# Fitting a minibinder to a Streptomyces substrate-binding protein

An exposed strand poses a demanding chemical problem: its backbone groups are already satisfied by water, so a binder that covers them must offer well-placed hydrogen bonds in exchange. On this target, a BMP family ABC transporter substrate-binding protein from Streptomyces, the strand lay among aromatic and aliphatic side chains, several arginines and a proline-containing loop.

Target sequence: MAAALAVVAGVVLFPGEESGPPDSRAREYRDVNSCLLTGEQGISAGTPAAPVWAGMQKASLETRTRVSYVPVMGQQSVQNALPHLNSLLQRRCGVVVAVGDSQVEAARSEAGSHRAIRFVVVAGPEGAKSDGKAAHGTPANMTVVTETGEGLEKRIARIIREATPMGG

Starting binder, 77 residues: MSKIDIFYEKFKKGLNEEELKLLKIVYKELKKFPDKESIEKINNFVRSDLGIQDEKSQEFLNEIFYDVSEYLDYYNQ

Computed backbone of the complex, before any changes:
Amino acid sequence: MAAALAVVAGVVLFPGEESGPPDSRAREYRDVNSCLLTGEQGISAGTPAAPVWAGMQKASLETRTRVSYVPVMGQQSVQNALPHLNSLLQRRCGVVVAVGDSQVEAARSEAGSHRAIRFVVVAGPEGAKSDGKAAHGTPANMTVVTETGEGLEKRIARIIREATPMGG
Amino acid sequence: MSKIDIFYEKFKKGLNEEELKLLKIVYKELKKFPDKESIEKINNFVRSDLGIQDEKSQEFLNEIFYDVSEYLDYYNQ
Repeated sequence: MAAALAVVAGVVLFPGEESGPPDSRAREYRDVNSCLLTGEQGISAGTPAAPVWAGMQKASLETRTRVSYVPVMGQQSVQNALPHLNSLLQRRCGVVVAVGDSQVEAARSEAGSHRAIRFVVVAGPEGAKSDGKAAHGTPANMTVVTETGEGLEKRIARIIREATPMGG
Repeated sequence: MSKIDIFYEKFKKGLNEEELKLLKIVYKELKKFPDKESIEKINNFVRSDLGIQDEKSQEFLNEIFYDVSEYLDYYNQ
């Protein structure tokens, strides 16, 4: 009996794909939006939101979900962040990620009013130290993320993948 | 004709004027950096450096980058 099962690399690939490149715009996007609220610097390299955005882009490509962001322009305050957050919420976001102290506080204040939305707040190391104090106040629909750099990117991508199960 | 040129010719079919304008911006960058590893950098350049951040434009950018990513995956096999 031949034991040359799936050990052959070619067998793992399961040939049967159509010849030629995929048709443009042929794949359906899932009806899930992942939305990012940032400070004024947006997603520019070196900003706290850059690794978050990188993770969101990767997850978007893997899950066929939509991704967008809104930077809070002007003064970095909760009062200014709230209108920008509310604009984002009009986009039918299934996941909202907030980066920056003002953005995080705005998300904390709005999470209870939007229980169908999954809020992810990037608190950084300083926020991790205060998690015990805020534990009794963290909404059920909110995830606090304390990673930085590549760890943050990977954590965000995982959260989005888990929040957007691939139907079928 | 480059892989990026072929992608552009296929993708542009049926686009309205605003969509085509945005596609041309991305196409110009893809011709400079025609590999999958550059998609993130180009996406960031268009959304952040060029300030193209309105809801409709970001929605269409998702379509462009998703399709070109799959297109380049095909040619990397």

Every structure described here was computed, and every binding outcome is a prediction drawn from those models, not a measurement. Each round applied one or more replacements to the incumbent, the best design up to that point, and compared the result with it.

## Round 1: Y66E

Y66E made predicted affinity much lower. The tyrosine, on binder helix 4, had rested against target Y29, L61 and R64, whereas the variant could not be placed reliably. A short, charged glutamate was probably a poor cover for this partly nonpolar patch, despite the nearby arginine.

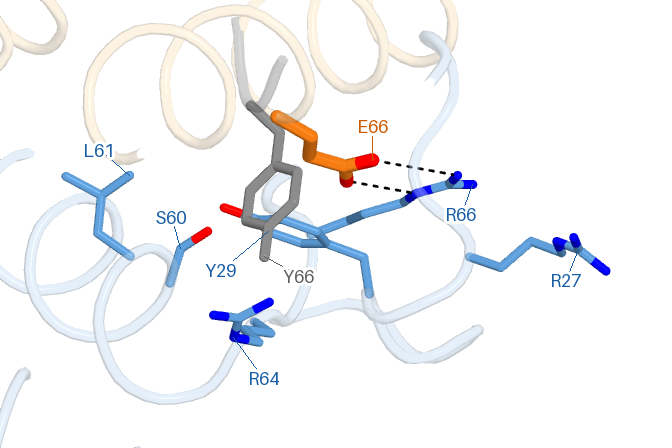
Y66E, with the old side chain in gray, the new one in orange, and target residues including Y29, L61 and R64 in blue. In every panel, a dashed line is a polar contact in that particular model; the text goes by what most predictions agree on, which may be fewer bonds.

## Round 2: Q53L+F65H

The predicted effect of Q53L+F65H was strongly negative. Binder loop residue Q53 had hydrogen-bonded to target Y69 and lain against both it and P71; F65, on helix 4, had only grazed target L61. No dependable binding geometry emerged. Leucine cannot make that hydrogen bond, but either replacement could have been responsible.

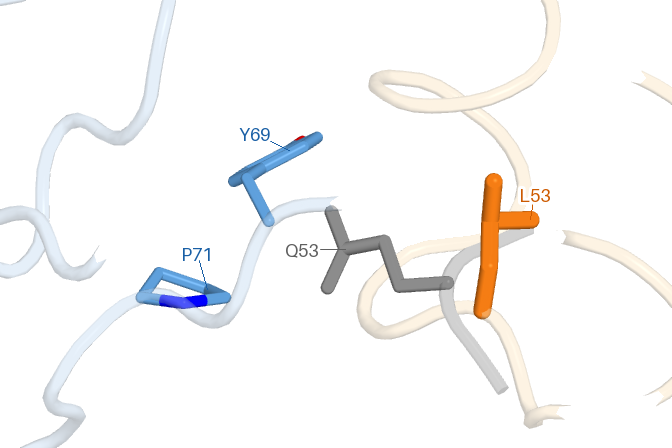
Q53L laid onto the earlier design's pose, beside target Y69 and P71.

## Round 3: N62Y

With N62Y, predicted affinity decreased sharply. From helix 4, N62 had hydrogen-bonded to the backbone of target V67 and contacted neighboring R66. The variant's placement was uncertain, plausibly because a bulky ring could not reproduce the small amide's fit against the strand.

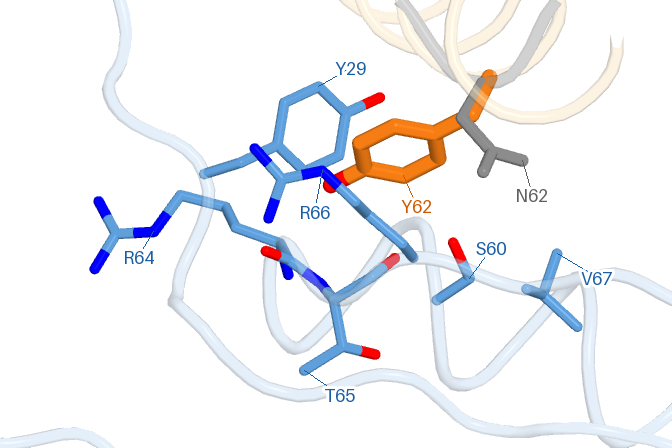
N62Y superimposed on the earlier pose, near target Y29, R66 and V67.

## Round 4: Q58H

Q58H gave far lower predicted affinity. Also on helix 4, Q58 had lain against target S68 and hydrogen-bonded to the Y69 backbone. Histidine yielded no convincing complex; although polar, its rigid ring may have lacked the necessary geometry.

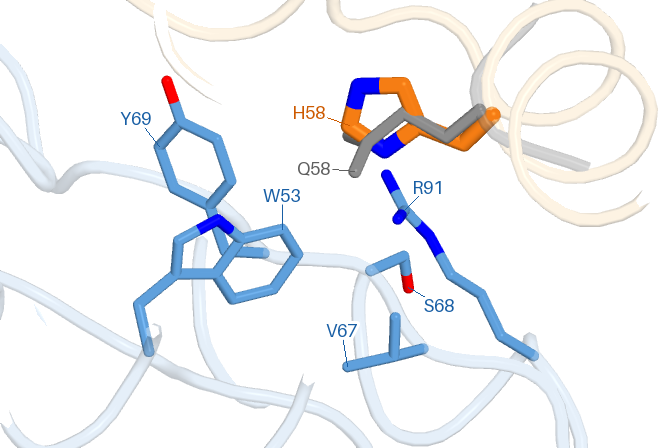
Q58H laid onto the earlier pose, near target V67, S68 and Y69.

## Round 5: E70I

E70I left predicted affinity essentially unchanged. The helix 4 glutamate had formed a salt bridge with target R27, while isoleucine found no lasting partner. Binder E59 also lost its bridge to target R66. These ion pairs may have contributed little, as is common near solvent. The starting design remained the incumbent.

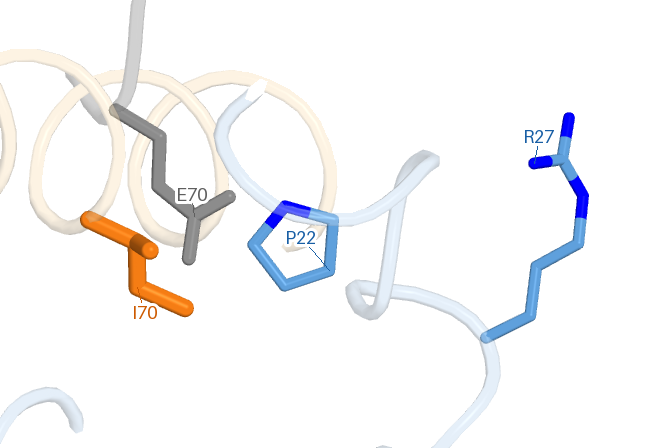
E70I with target P22 and R27.

## Round 6: I52F

Predicted affinity increased with I52F, which was carried forward. Neither side chain at this binder loop position touched the target consistently, and some interactions elsewhere disappeared, including the bridge from binder E70 to target R27. The contacts did not explain the gain.

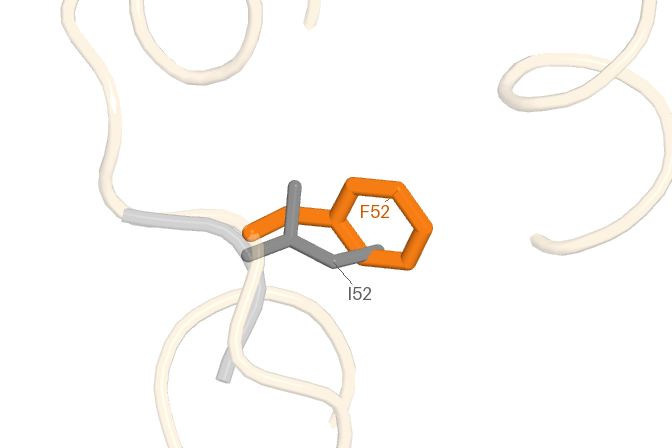
I52F, with no target residue close enough to be drawn.

## Round 7: N44H

N44H caused a large decrease in predicted affinity. On helix 3, N44 had hydrogen-bonded to target W53 and touched I43. The variant had no reliable orientation, suggesting that the larger ring fitted poorly beside the tryptophan.

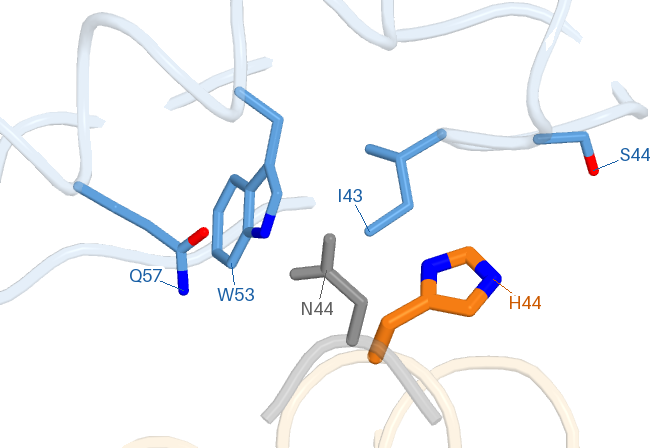
N44H near target I43, W53 and Q57.

## Round 8: Q58W+F65K

Predicted affinity was much lower for Q58W+F65K. These helix 4 replacements removed the amide that bonded to the target Y69 backbone and put a charge near target L61, leaving the complex ill defined. The result echoed Q58H, although the lysine's share could not be separated.

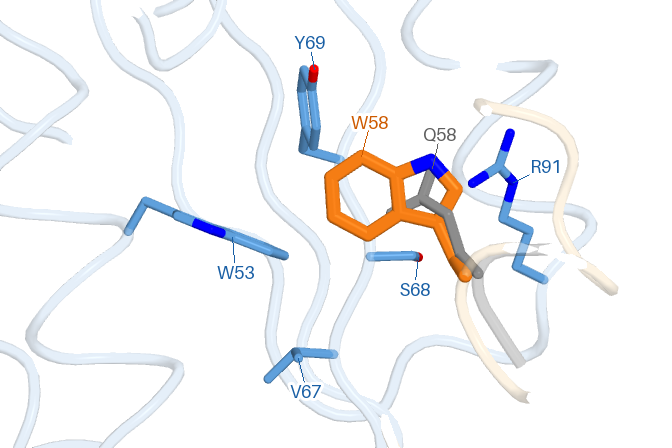
Q58W overlaid on the earlier pose, near target S68, Y69 and R91.

## Round 9: F11L

The predicted effect of F11L was neutral, and it was not retained. On helix 1, F11 had only brushed target S24, and leucine made no persistent contact. New contacts elsewhere, including binder S69 against target L61, brought no evident net benefit.

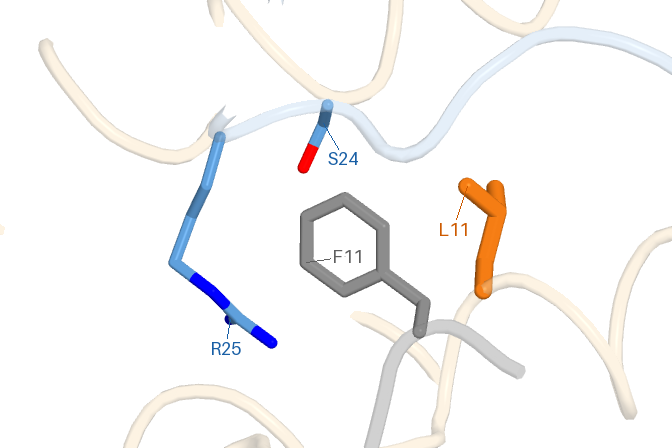
F11L beside target S24 and R25.

## Round 10: N62R

N62R lowered predicted affinity greatly. The asparagine had touched target Y29 and hydrogen-bonded to the V67 backbone; arginine gave no trustworthy arrangement. Like tyrosine, it can donate hydrogen bonds but is much larger, so size probably mattered here.

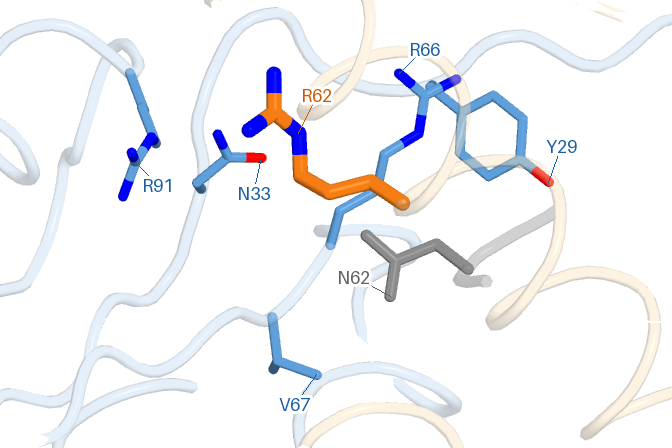
N62R near target Y29, R66 and V67.

## Round 11: E63K

After E63K, predicted affinity was about the same, and the incumbent stood. The helix 4 glutamate had skimmed target R27 and Y29, and lysine skimmed only Y29, while binder E70 regained its bridge to target R27. Tolerance of a charge reversal suggested a peripheral position.

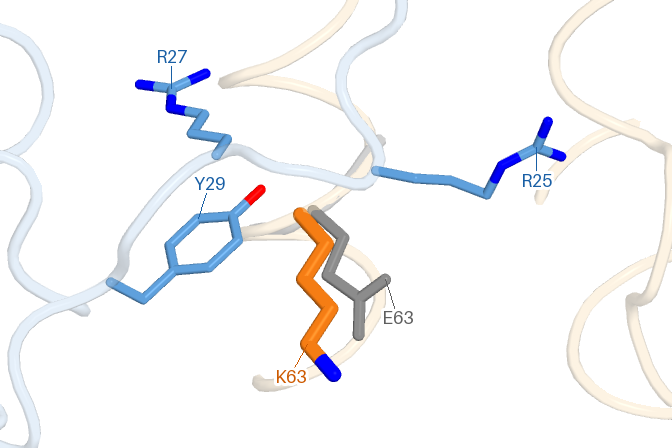
E63K with target R25, R27 and Y29.

## Round 12: N43W

N43W had a strongly negative predicted effect. N43, on helix 3, had scarcely reached target Q57, yet the variant could not be positioned with confidence. So slight a contact did not explain the loss, though tryptophan may have crowded the interface.

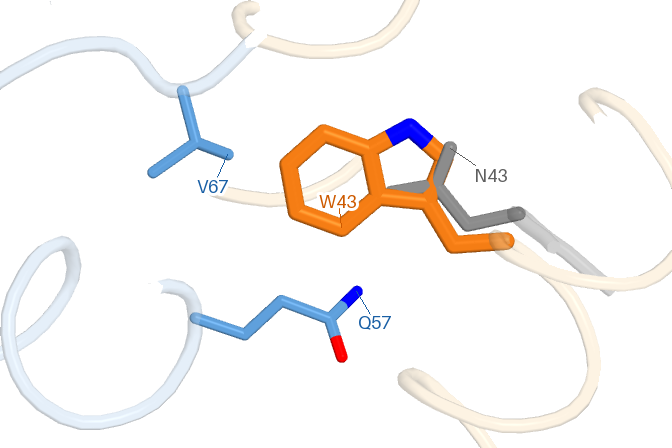
N43W near target Q57 and V67.

## Round 13: K10R+L72Y

K10R+L72Y gave higher predicted affinity, and both replacements were kept. On helix 1, K10 had merely grazed target P21; R10 formed a salt bridge with target D23 and a hydrogen bond to the P22 backbone. Position 72, on helix 4, had no regular target contact before or after.

The binder also shifted, pairing its E63 with target R25. Arginine's broad guanidinium group, able to engage several acceptors, offered a plausible explanation, but neither replacement was tested alone.

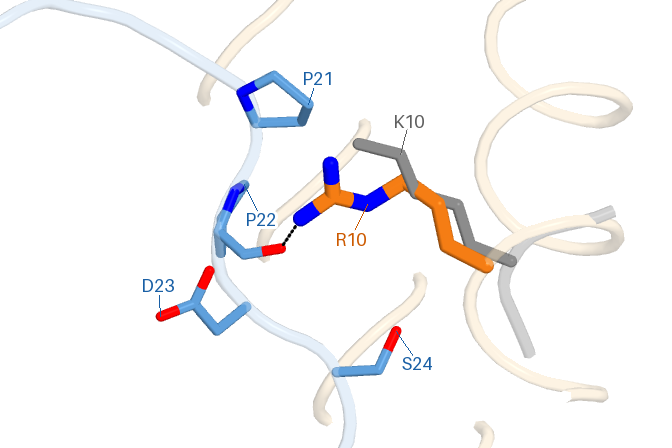
K10R beside target P21, P22, D23 and S24.

## Round 14: N44H+E63R

Predicted affinity decreased steeply with N44H+E63R. Binder N44 had hydrogen-bonded to target W53, and binder E63 had paired with target R25; the variant's binding mode was unresolved. Given round 7, N44H alone could have accounted for the decrease.

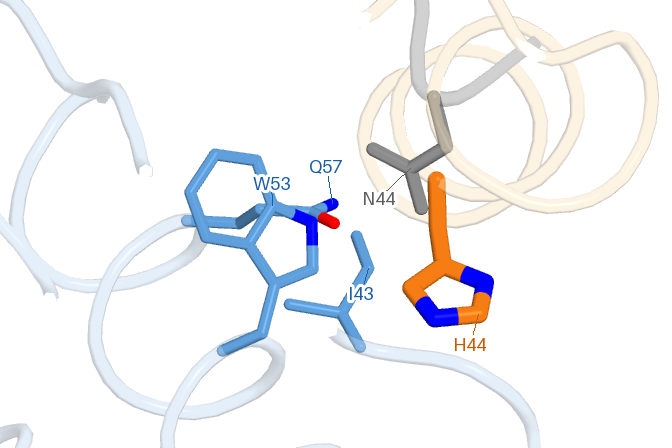
N44H with target I43, W53 and Q57.

## Round 15: E55Q+Y66K

For E55Q+Y66K, predicted affinity was far lower. On helix 4, E55 had touched target R91 and formed a salt bridge with R92, while Y66 had leaned on target R27 and L61. No reliable complex resulted. Removing an acid and adding a base probably suited this arginine-rich surface poorly, although the separate effects were unknown.

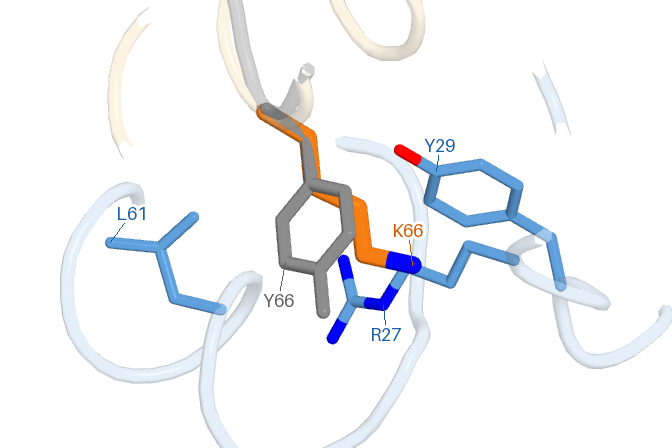
Y66K laid onto the earlier pose, near target R27, Y29 and L61.

## Round 16: F11V+D67H

The predicted effect of F11V+D67H was negative. Binder F11 had rested on target R25, whose backbone hydrogen-bonded to D67 of binder helix 4. Valine kept no regular contact, histidine only brushed target D23, and binder R10 lost its bond to target P22. A looser hold on this segment apparently outweighed contacts gained elsewhere, but neither replacement could be singled out.

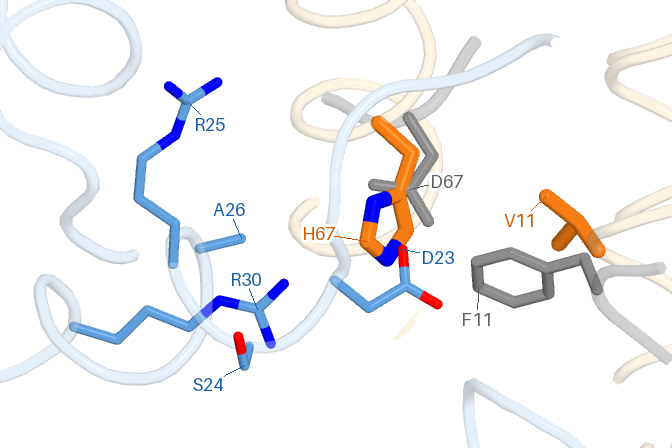
F11V+D67H near target D23, S24 and R25.

## Round 17: Y66L

Y66L increased predicted affinity and joined the incumbent. Tyrosine had contacted target R27 and L61; leucine settled against target L61 and R64 as the binder shifted. Binder E40 gained contact with target Q57, while binder E63 lost its salt bridge. Alongside the glutamate and lysine variants, this suggested that the patch favored nonpolar contact without requiring a ring.

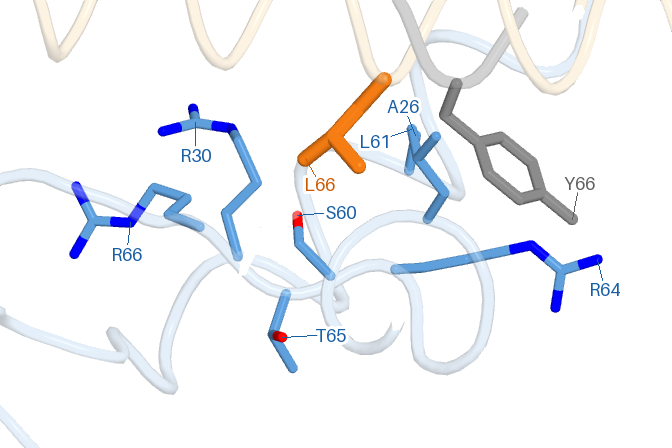
Y66L near target S60, L61 and R64.

## Round 18: E63R

E63R made no appreciable difference to predicted affinity and was not kept. E63 had no steady partner by then; arginine lay against target Y29 but approached the like charge of target R25. Contact and repulsion may have cancelled, or both may have mattered little.

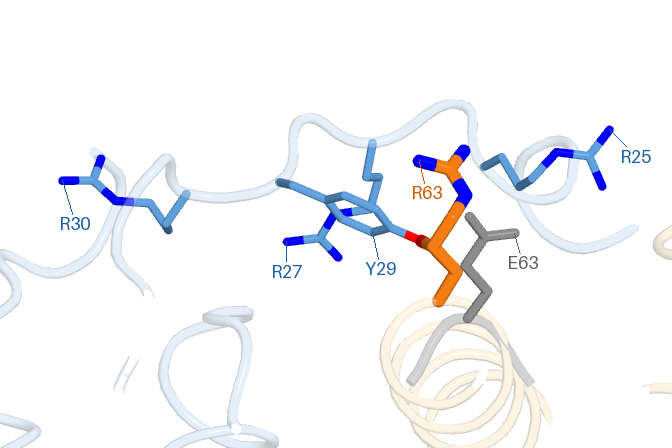
E63R with target R25, R27, Y29 and R30.

## What the target wants from a binder

The best design carried K10R+I52F+Y66L+L72Y. Its predicted affinity was much higher than that of the start, and its interface was modeled with confidence.

Final sequence: MSKIDIFYERFKKGLNEEELKLLKIVYKELKKFPDKESIEKINNFVRSDLGFQDEKSQEFLNEIFLDVSEYYDYYNQ

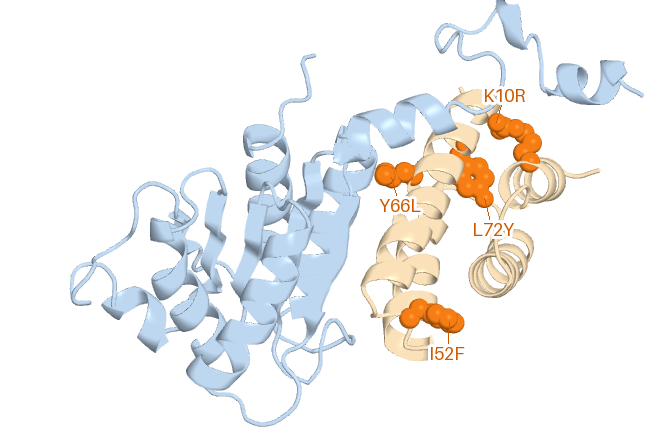
The whole final complex, with the target in pale blue, the binder in pale orange and side chains that differ from the start as orange spheres.

The predictions favored a core of well-fitted amides on the binder: N62 and Q58 for the target backbone at V67 and Y69, and N44 for target W53. Binder R47 and Q53 also engaged the strand, although neither was tested alone. At binder position 66, they favored a nonpolar side chain against target L61 and R64, with leucine preferred to tyrosine.

Around this core, binder R10, E40, E59 and E70 paired with target D23, K58, R66 and R64, respectively. R10 was favored together with Y72, and F52 was favored without any steady target contact. Binder position 63 tolerated either charge, and E70 had proved replaceable in the starting design.

The predictions argued against rings or long side chains in place of the core amides, tryptophan at binder position 43, charge at position 66, and the combination F11V+D67H.